Designing a minibinder for a bacterial VapC family toxin

Target sequence (type II toxin-antitoxin system VapC family toxin): MIFLDTNVLIYASDLESPFHRWSVETIVRHVAGDGAMINPVVLAEICLGDARPEVAADTIRSWGIEIVDLPVACTESCARAYNAFRAARKKTKGPAAPAMPLPDFFIGAHAEVLRIPVATADLGRYRGYFPNLKLLAPSNA

Starting binder sequence: MTKTERELEYFLSQLSPDDKVDVSLDYDKNGKPFFIIFVNDDAYVIKEIDGKATVPSYGFYEFFKNR

Folding the sequences together gives this model.
């Protein structure tokens, strides 16, 4: 089982992305293999930018991707990671540092509780906050 | 030769000589083989489901374009 970050779904739908081929292969390989999943946070991020948010869940499921509800058990992991991010951001004072709102930490927290890897083109969103989380990334990330 | 191998041979025989083809082999959680095939930019999978080789195609283009 692999947990898909939002960017994998976005790049799989973007033929011009340098991550397109990797994203498509990652989804297809895991759906055919040991399974691929997202949660409501990933789904909400897809819906936020989508012209047809009412069909997004059905479209994702039609690709063989499971949508799994957030377990309450991930709330402590999510809070710990978010507090570490806030402390690190305050220390660096970098306005160029990417913002990561609290909901983004439920992606890593959910995968950590399930003990499954996260597929992502953005390793920096997880490294340092989820030290036991395995990441799958393209070589050009 | 397995069912998925026979289906792969048939699938490849239907392609144009000008097609750019990339084939890879992987195994599911039960150790059963499946093939991932790119024909140009289109992805296909050959997998045995319920004793039959199947060839689902995947089209991800532009579903999330309006972000």

All structures and binding effects described here are predicted by computation, and none is measured.

1. Problem: The first candidate carries p.Asp22His/p.Ala43Gln/p.Phe60Leu. Binder Asp22 forms a salt bridge with target Arg21, Ala43 grazes target Val24 and Val28, and Phe60 rests on target Ala12, Val24, Ile27 and Trp63. How does it compare with the start? Solution: Predicted affinity falls sharply, and no reliable complex emerges. Losing a charge pair and shrinking a hydrophobic contact may both contribute.

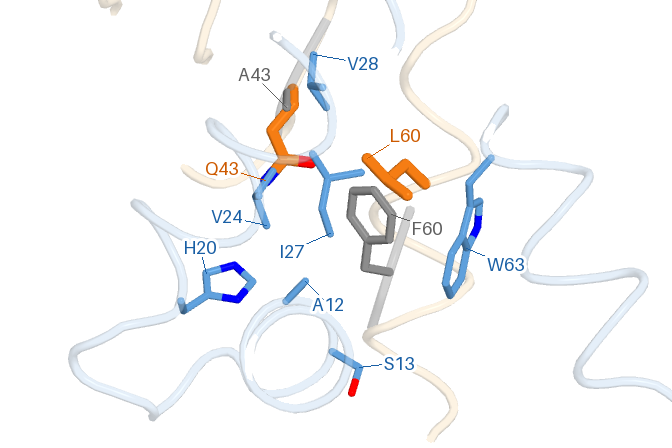
p.Phe60Leu and p.Ala43Gln near target Val24, Val28 and Trp63, with old side chains gray, new ones orange and target residues blue. Throughout, dashed lines are the polar contacts of just the one model drawn; the text goes by what most predictions agree on, which may be fewer bonds.

2. Problem: Binder loop residue Lys29 only brushes target Gly33 and Asp34. What does p.Lys29Arg do? Solution: Predicted affinity rises, making this the parent sequence. Arginine lies against target Asp34 and hydrogen-bonds to its backbone, probably helped by its broad guanidinium group.

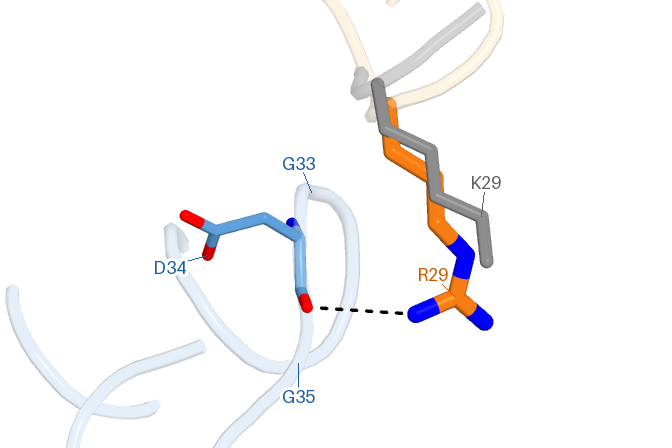
p.Lys29Arg beside target Gly33 and Asp34.

3. Problem: Binder Asp26 pairs with target Arg29, which Ile36 also contacts, while the binder's own Arg29 bonds to target Asp34. What follows from p.Asp26Leu/p.Arg29Lys/p.Ile36Arg? Solution: The candidate is expected to be a much weaker binder, with its position uncertain. Target Arg29 loses its acidic partner and gains a positive neighbor, a plausible source of repulsion.

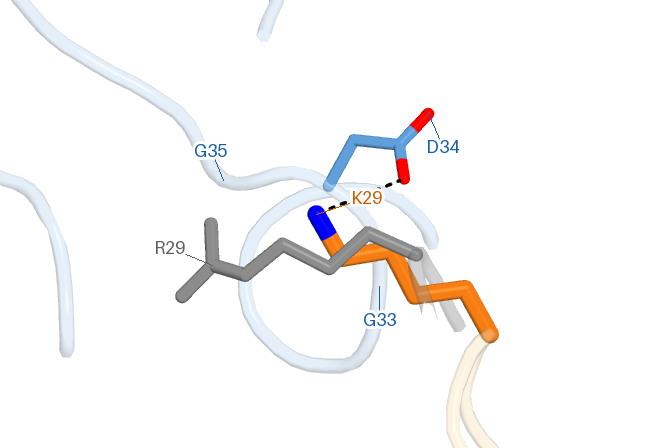
p.Arg29Lys near target Gly33 and Asp34.

4. Problem: In p.Asp26Leu/p.Phe34Met, the same salt-bridging aspartate changes along with the binder ring covering target Arg29, Ala32 and Gly33. What is the effect? Solution: Predicted affinity is lower, and the docking is unreliable. Leucine cannot pair with a charge, and methionine lacks a flat face; either could matter.

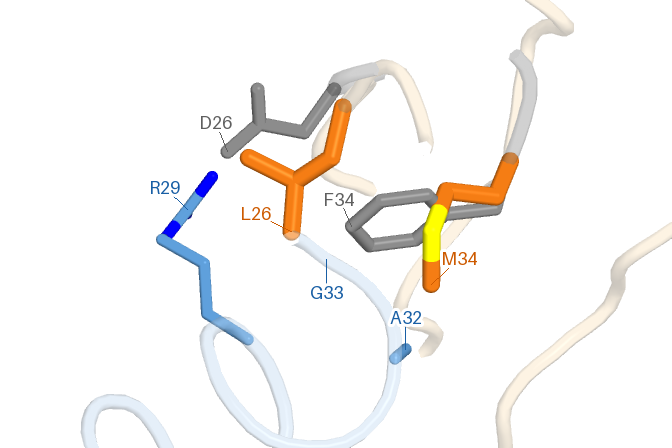
p.Phe34Met and p.Asp26Leu around target Arg29, Ala32 and Gly33.

5. Problem: Binder Phe60, in the second helix, contacts target Val24, Ile27, Val28 and Trp63. How does p.Phe60Met fare? Solution: Predicted affinity is about the same, so the parent sequence stays. Methionine keeps these contacts except Val24, although binder Tyr58 leaves target Trp63. A flexible hydrophobic chain apparently suffices here.

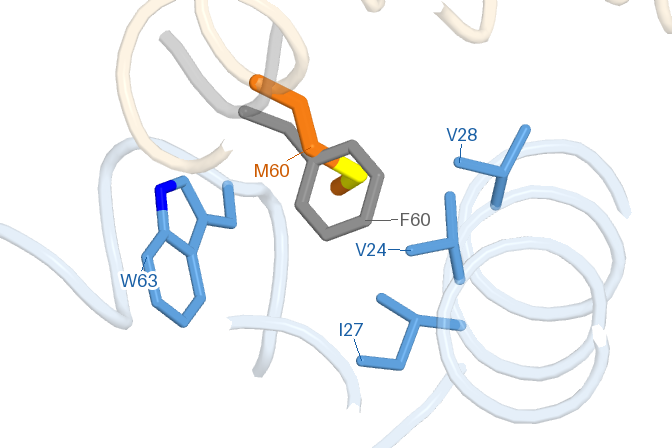
p.Phe60Met among target Val24, Ile27, Val28 and Trp63.

6. Problem: Binder Asp26 and Phe34 meet target Arg29, and Val45 touches target Val28. What happens with p.Asp26Arg/p.Phe34Trp/p.Val45Ala? Solution: The combination is expected to hurt greatly, and no dependable arrangement is found. Charge reversal, a bulkier ring and reduced hydrophobic cover are all possible causes.

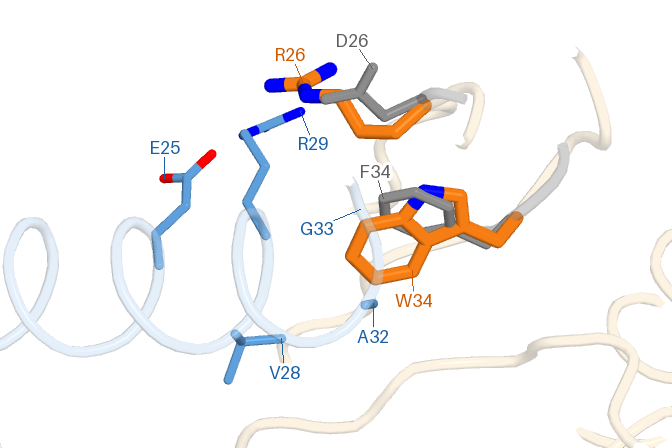
p.Phe34Trp and p.Asp26Arg near target Arg29 and Ala32.

7. Problem: Binder Phe34 and Ile36 share a strand and both contact target Arg29. What does p.Phe34Tyr/p.Ile36Tyr do? Solution: Predicted affinity drops steeply, leaving the binding mode unresolved. Two tyrosines may crowd the target helix or bury unpaired hydroxyls.

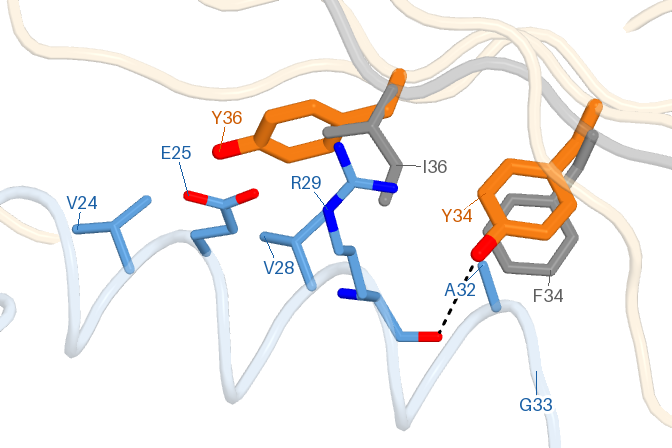
p.Phe34Tyr and p.Ile36Tyr facing target Val28, Arg29 and Ala32.

8. Problem: Binder Ser24 skims target Arg29, Phe38 lies on target Arg21, Val24 and Glu25, and Arg67 has no lasting contact. How does p.Ser24Trp/p.Phe38Asn/p.Arg67Leu compare? Solution: A weaker binder is expected, and its placement is unclear. Asparagine probably covers less of the helix, while tryptophan may be too large.

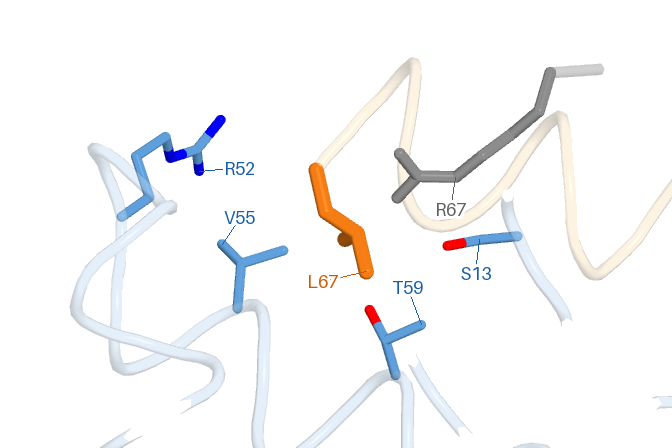
p.Arg67Leu near target Arg52, Val55 and Thr59.

9. Problem: Binder Ile36 contacts target Arg29, Phe38 spans target Arg21, Val24 and Glu25, and Tyr58 meets target Trp63. What comes of p.Ile36Leu/p.Phe38Leu/p.Tyr58Phe? Solution: Predicted affinity hardly moves, and the parent sequence is retained. Leu36 adds target Glu25 and Val28, Leu38 loses target Val24, and Phe58 shifts to target Val28. Binder Asp41 gains a hydrogen bond with target His20, but Asp22 loses its salt bridge. Gains and losses seem to cancel.

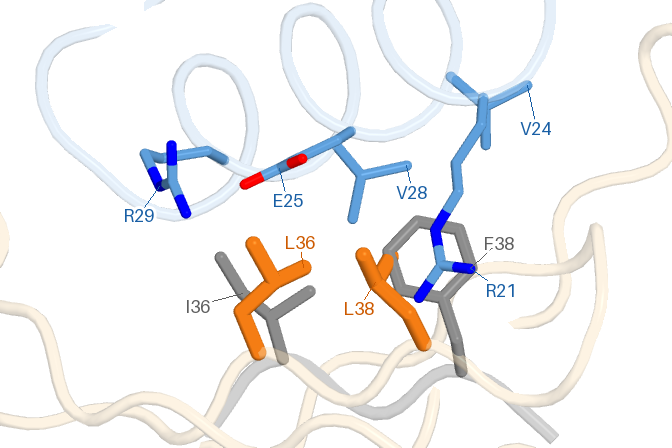
p.Phe38Leu and p.Ile36Leu along target Arg21, Glu25 and Arg29.

10. Problem: p.Phe38Tyr adds a hydroxyl to the binder ring lying on target Arg21, Val24 and Glu25. What is the result? Solution: Predicted affinity is far lower, with no trustworthy complex. Since leucine is tolerated in candidate 9, the site may need a nonpolar group no longer than phenylalanine.

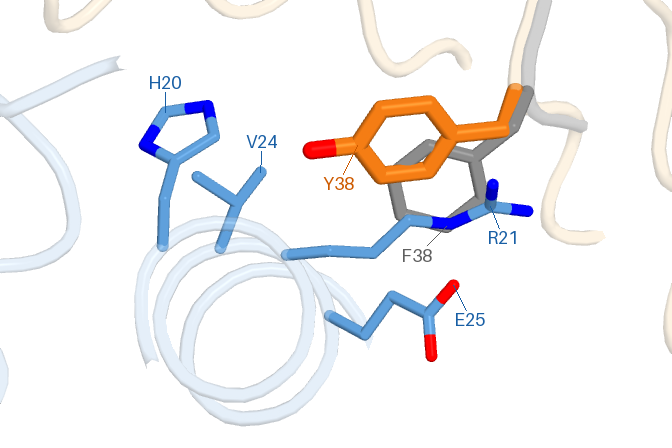
p.Phe38Tyr beside target Arg21, Val24 and Glu25.

11. Problem: Binder Phe34 covers target Arg29, Ala32 and Gly33, with Ile36 also on that arginine. How does p.Phe34Lys/p.Ile36Asn perform? Solution: It is expected to be a far weaker binder and cannot be placed with confidence. Polar replacements probably remove hydrophobic cover, and lysine may repel the arginine.

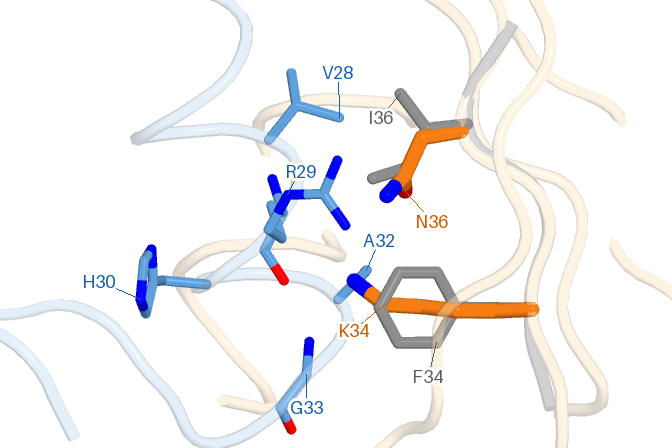
p.Phe34Lys and p.Ile36Asn near target Val28, Arg29 and Ala32.

12. Problem: Binder Asp41 grazes target His20, Tyr61 has no persistent contact, and Phe64 touches target Ser13. What does p.Asp41Val/p.Tyr61Asn/p.Phe64Met do? Solution: Predicted affinity is higher, and this becomes the parent sequence. Val41 and Asn61 both reach target Leu15, Asn61 hydrogen-bonds to target His20, and Met64 keeps target Ser13. Covering the leucine may help, though no single substitution can be credited.

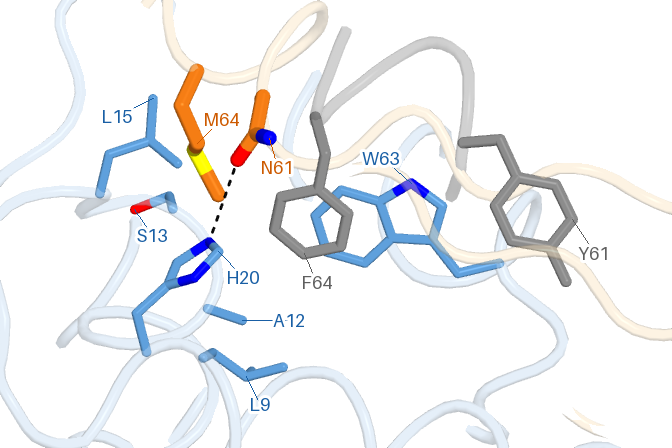
p.Phe64Met and p.Tyr61Asn near target Ser13, Leu15 and His20.

13. Problem: p.Asp22Glu lengthens the binder acid paired with target Arg21. Does it matter? Solution: Predicted affinity is essentially unchanged, so Asp22 stays. Glutamate keeps the salt bridge, suggesting that charge matters more than length.

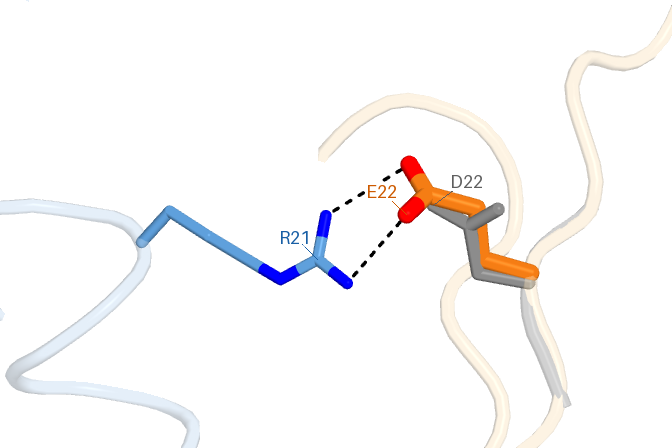
p.Asp22Glu opposite target Arg21.

14. Problem: Binder Arg29 hydrogen-bonds to target Asp34, Pro56 has no regular contact, and Phe60 sits among target Ala12, Val24, Ile27, Val28 and Trp63. What about p.Arg29Lys/p.Pro56Ile/p.Phe60Met? Solution: A stronger binder is expected, and it becomes the parent sequence. Lys29 touches target Asp34 without those bonds, Ile56 makes no stable contact, and Met60 loses both valines. Binder Phe63 gains target Ala56, but the contacts do not readily explain the improvement.

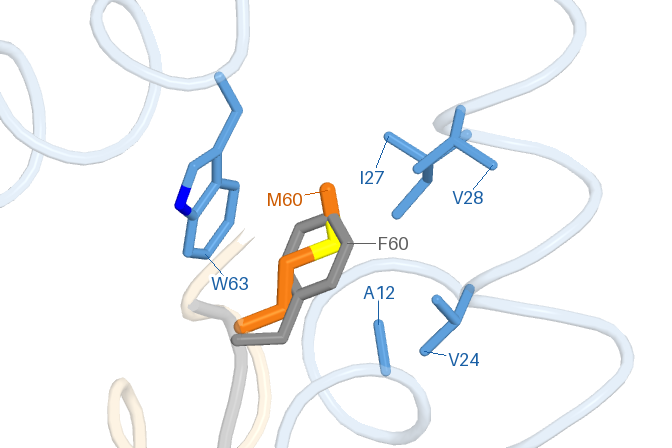
p.Phe60Met near target Ala12, Ile27 and Trp63.

15. Problem: Binder Asn61 meets target Leu15 and His20, while Phe63 contacts target Ser13, Ile46, Ala56, Thr59 and Trp63. What follows from p.Asn61His/p.Phe63Gly? Solution: Predicted affinity stays level, and neither substitution is kept. His61 retains target Leu15 but lacks the hydrogen bond, and Gly63 only skims target Thr59 and Trp63. The phenyl ring may contribute less than its contacts suggest, or histidine may compensate.

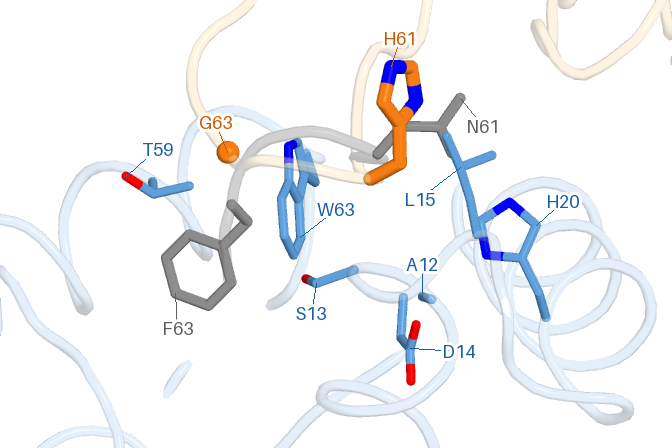
p.Phe63Gly and p.Asn61His near target Leu15, Thr59 and Trp63.

16. Problem: Binder strand residues Leu25 and Ala43 lightly touch the target, at Arg29 and at Val24 and Val28 respectively. How does p.Leu25Asp/p.Ala43Gly fare? Solution: Predicted affinity falls. Asp25 and Tyr58 gain backbone hydrogen bonds with target Arg29 and Trp63, while Gly43 loses contact. The cost may lie in the binder's fold, since aspartate and glycine both suit strands poorly.

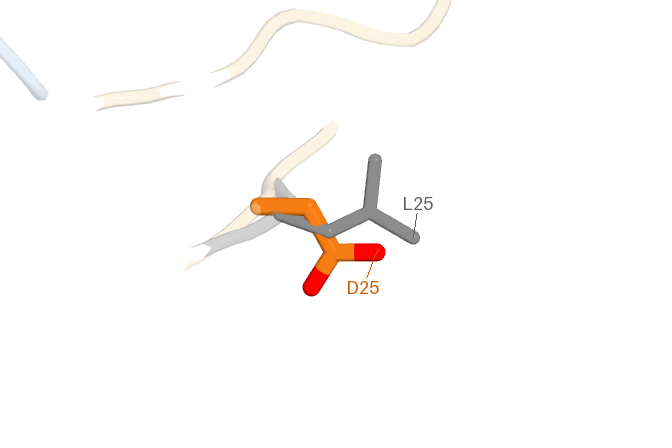
p.Leu25Asp, with no target residue near enough to show.

17. Problem: Binder Asn61 still meets target Leu15 and His20, and Phe63 still spans the patch around target Trp63. What does p.Asn61His/p.Phe63Asp do? Solution: The pair is expected to help and enters the parent sequence. His61 contacts target Ser13 and Leu15, and Asp63 hydrogen-bonds to target Trp63, which binder Met64 now also touches. Candidate 15 differs only in having glycine at 63, so aspartate makes the difference between them, perhaps through that bond.

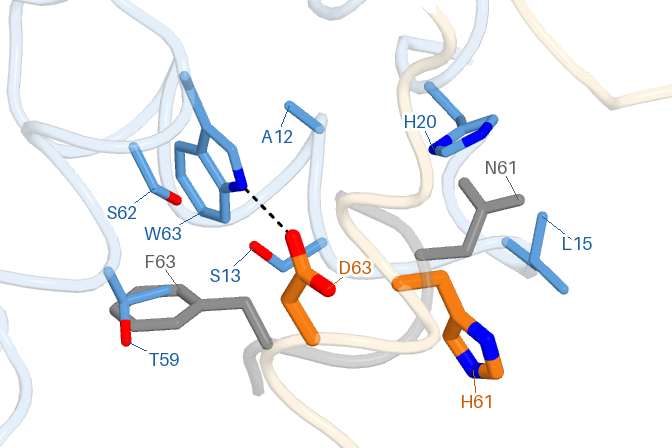
p.Phe63Asp and p.Asn61His near target Ser13, Leu15 and Trp63.

18. Problem: Binder Phe34 covers target Arg29, Ala32 and Gly33, Lys47 hydrogen-bonds to the backbone of target Ala32, and Asn66 brushes target Arg52. What results from p.Phe34Tyr/p.Lys47Arg/p.Asn66Ala? Solution: Predicted affinity is much lower. Tyr34 shifts to target Val28 and Ala32, Arg47 loses the bond, and Ala66 has no steady contact. Binder Ser24 also loses a hydrogen bond to target Arg29, suggesting that the larger side chains displace the sheet.

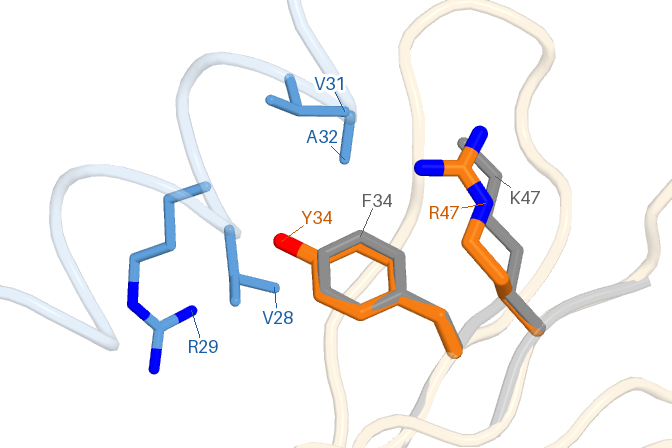
p.Phe34Tyr and p.Lys47Arg around target Arg29 and Ala32.

Candidate 17 is the best overall, with a confidently modelled interface and much higher predicted affinity than the start. Its net change is p.Asp41Val/p.Pro56Ile/p.Phe60Met/p.Tyr61His/p.Phe63Asp/p.Phe64Met.

Final binder sequence: MTKTERELEYFLSQLSPDDKVDVSLDYDKNGKPFFIIFVNVDAYVIKEIDGKATVISYGMHEDMKNR

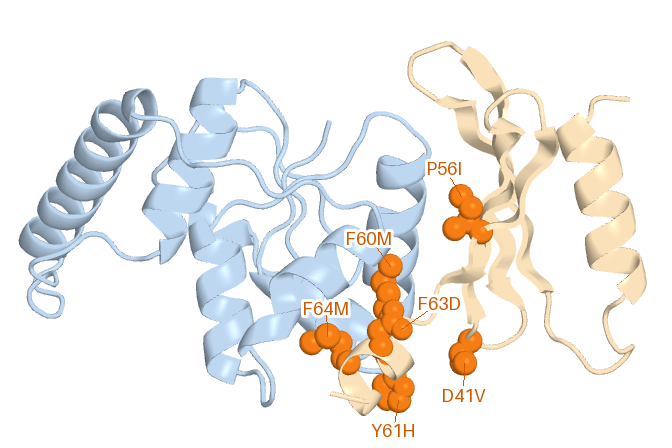
The final complex, with the target pale blue, the binder pale orange and side chains that differ from the start as orange spheres.

For this target, the predictions favor a binder sheet that offers acids and nonpolar side chains to the helix running from target Arg21 to Ala32. Binder position 22 takes either acid opposite target Arg21, and Asp26 pairs with target Arg29. Phe34, isoleucine or leucine at 36, phenylalanine or leucine at 38, and Val45 supply the cover, while Lys47 bonds to the backbone of target Ala32. At binder position 29, arginine helps on its own, although the best design has lysine.

Elsewhere, the predictions favor binder Val41 and His61 against target Leu15, with methionine or phenylalanine at 60, Asp63 and Met64 around target Trp63; most of these arrive in combination. The clearest substitution to avoid is tyrosine at binder position 38. Candidates that remove Asp26, replace Phe34, put polar or bulky residues at 36, or combine Asp25 with Gly43 also have lower predicted affinity, though those substitutions are never tested alone.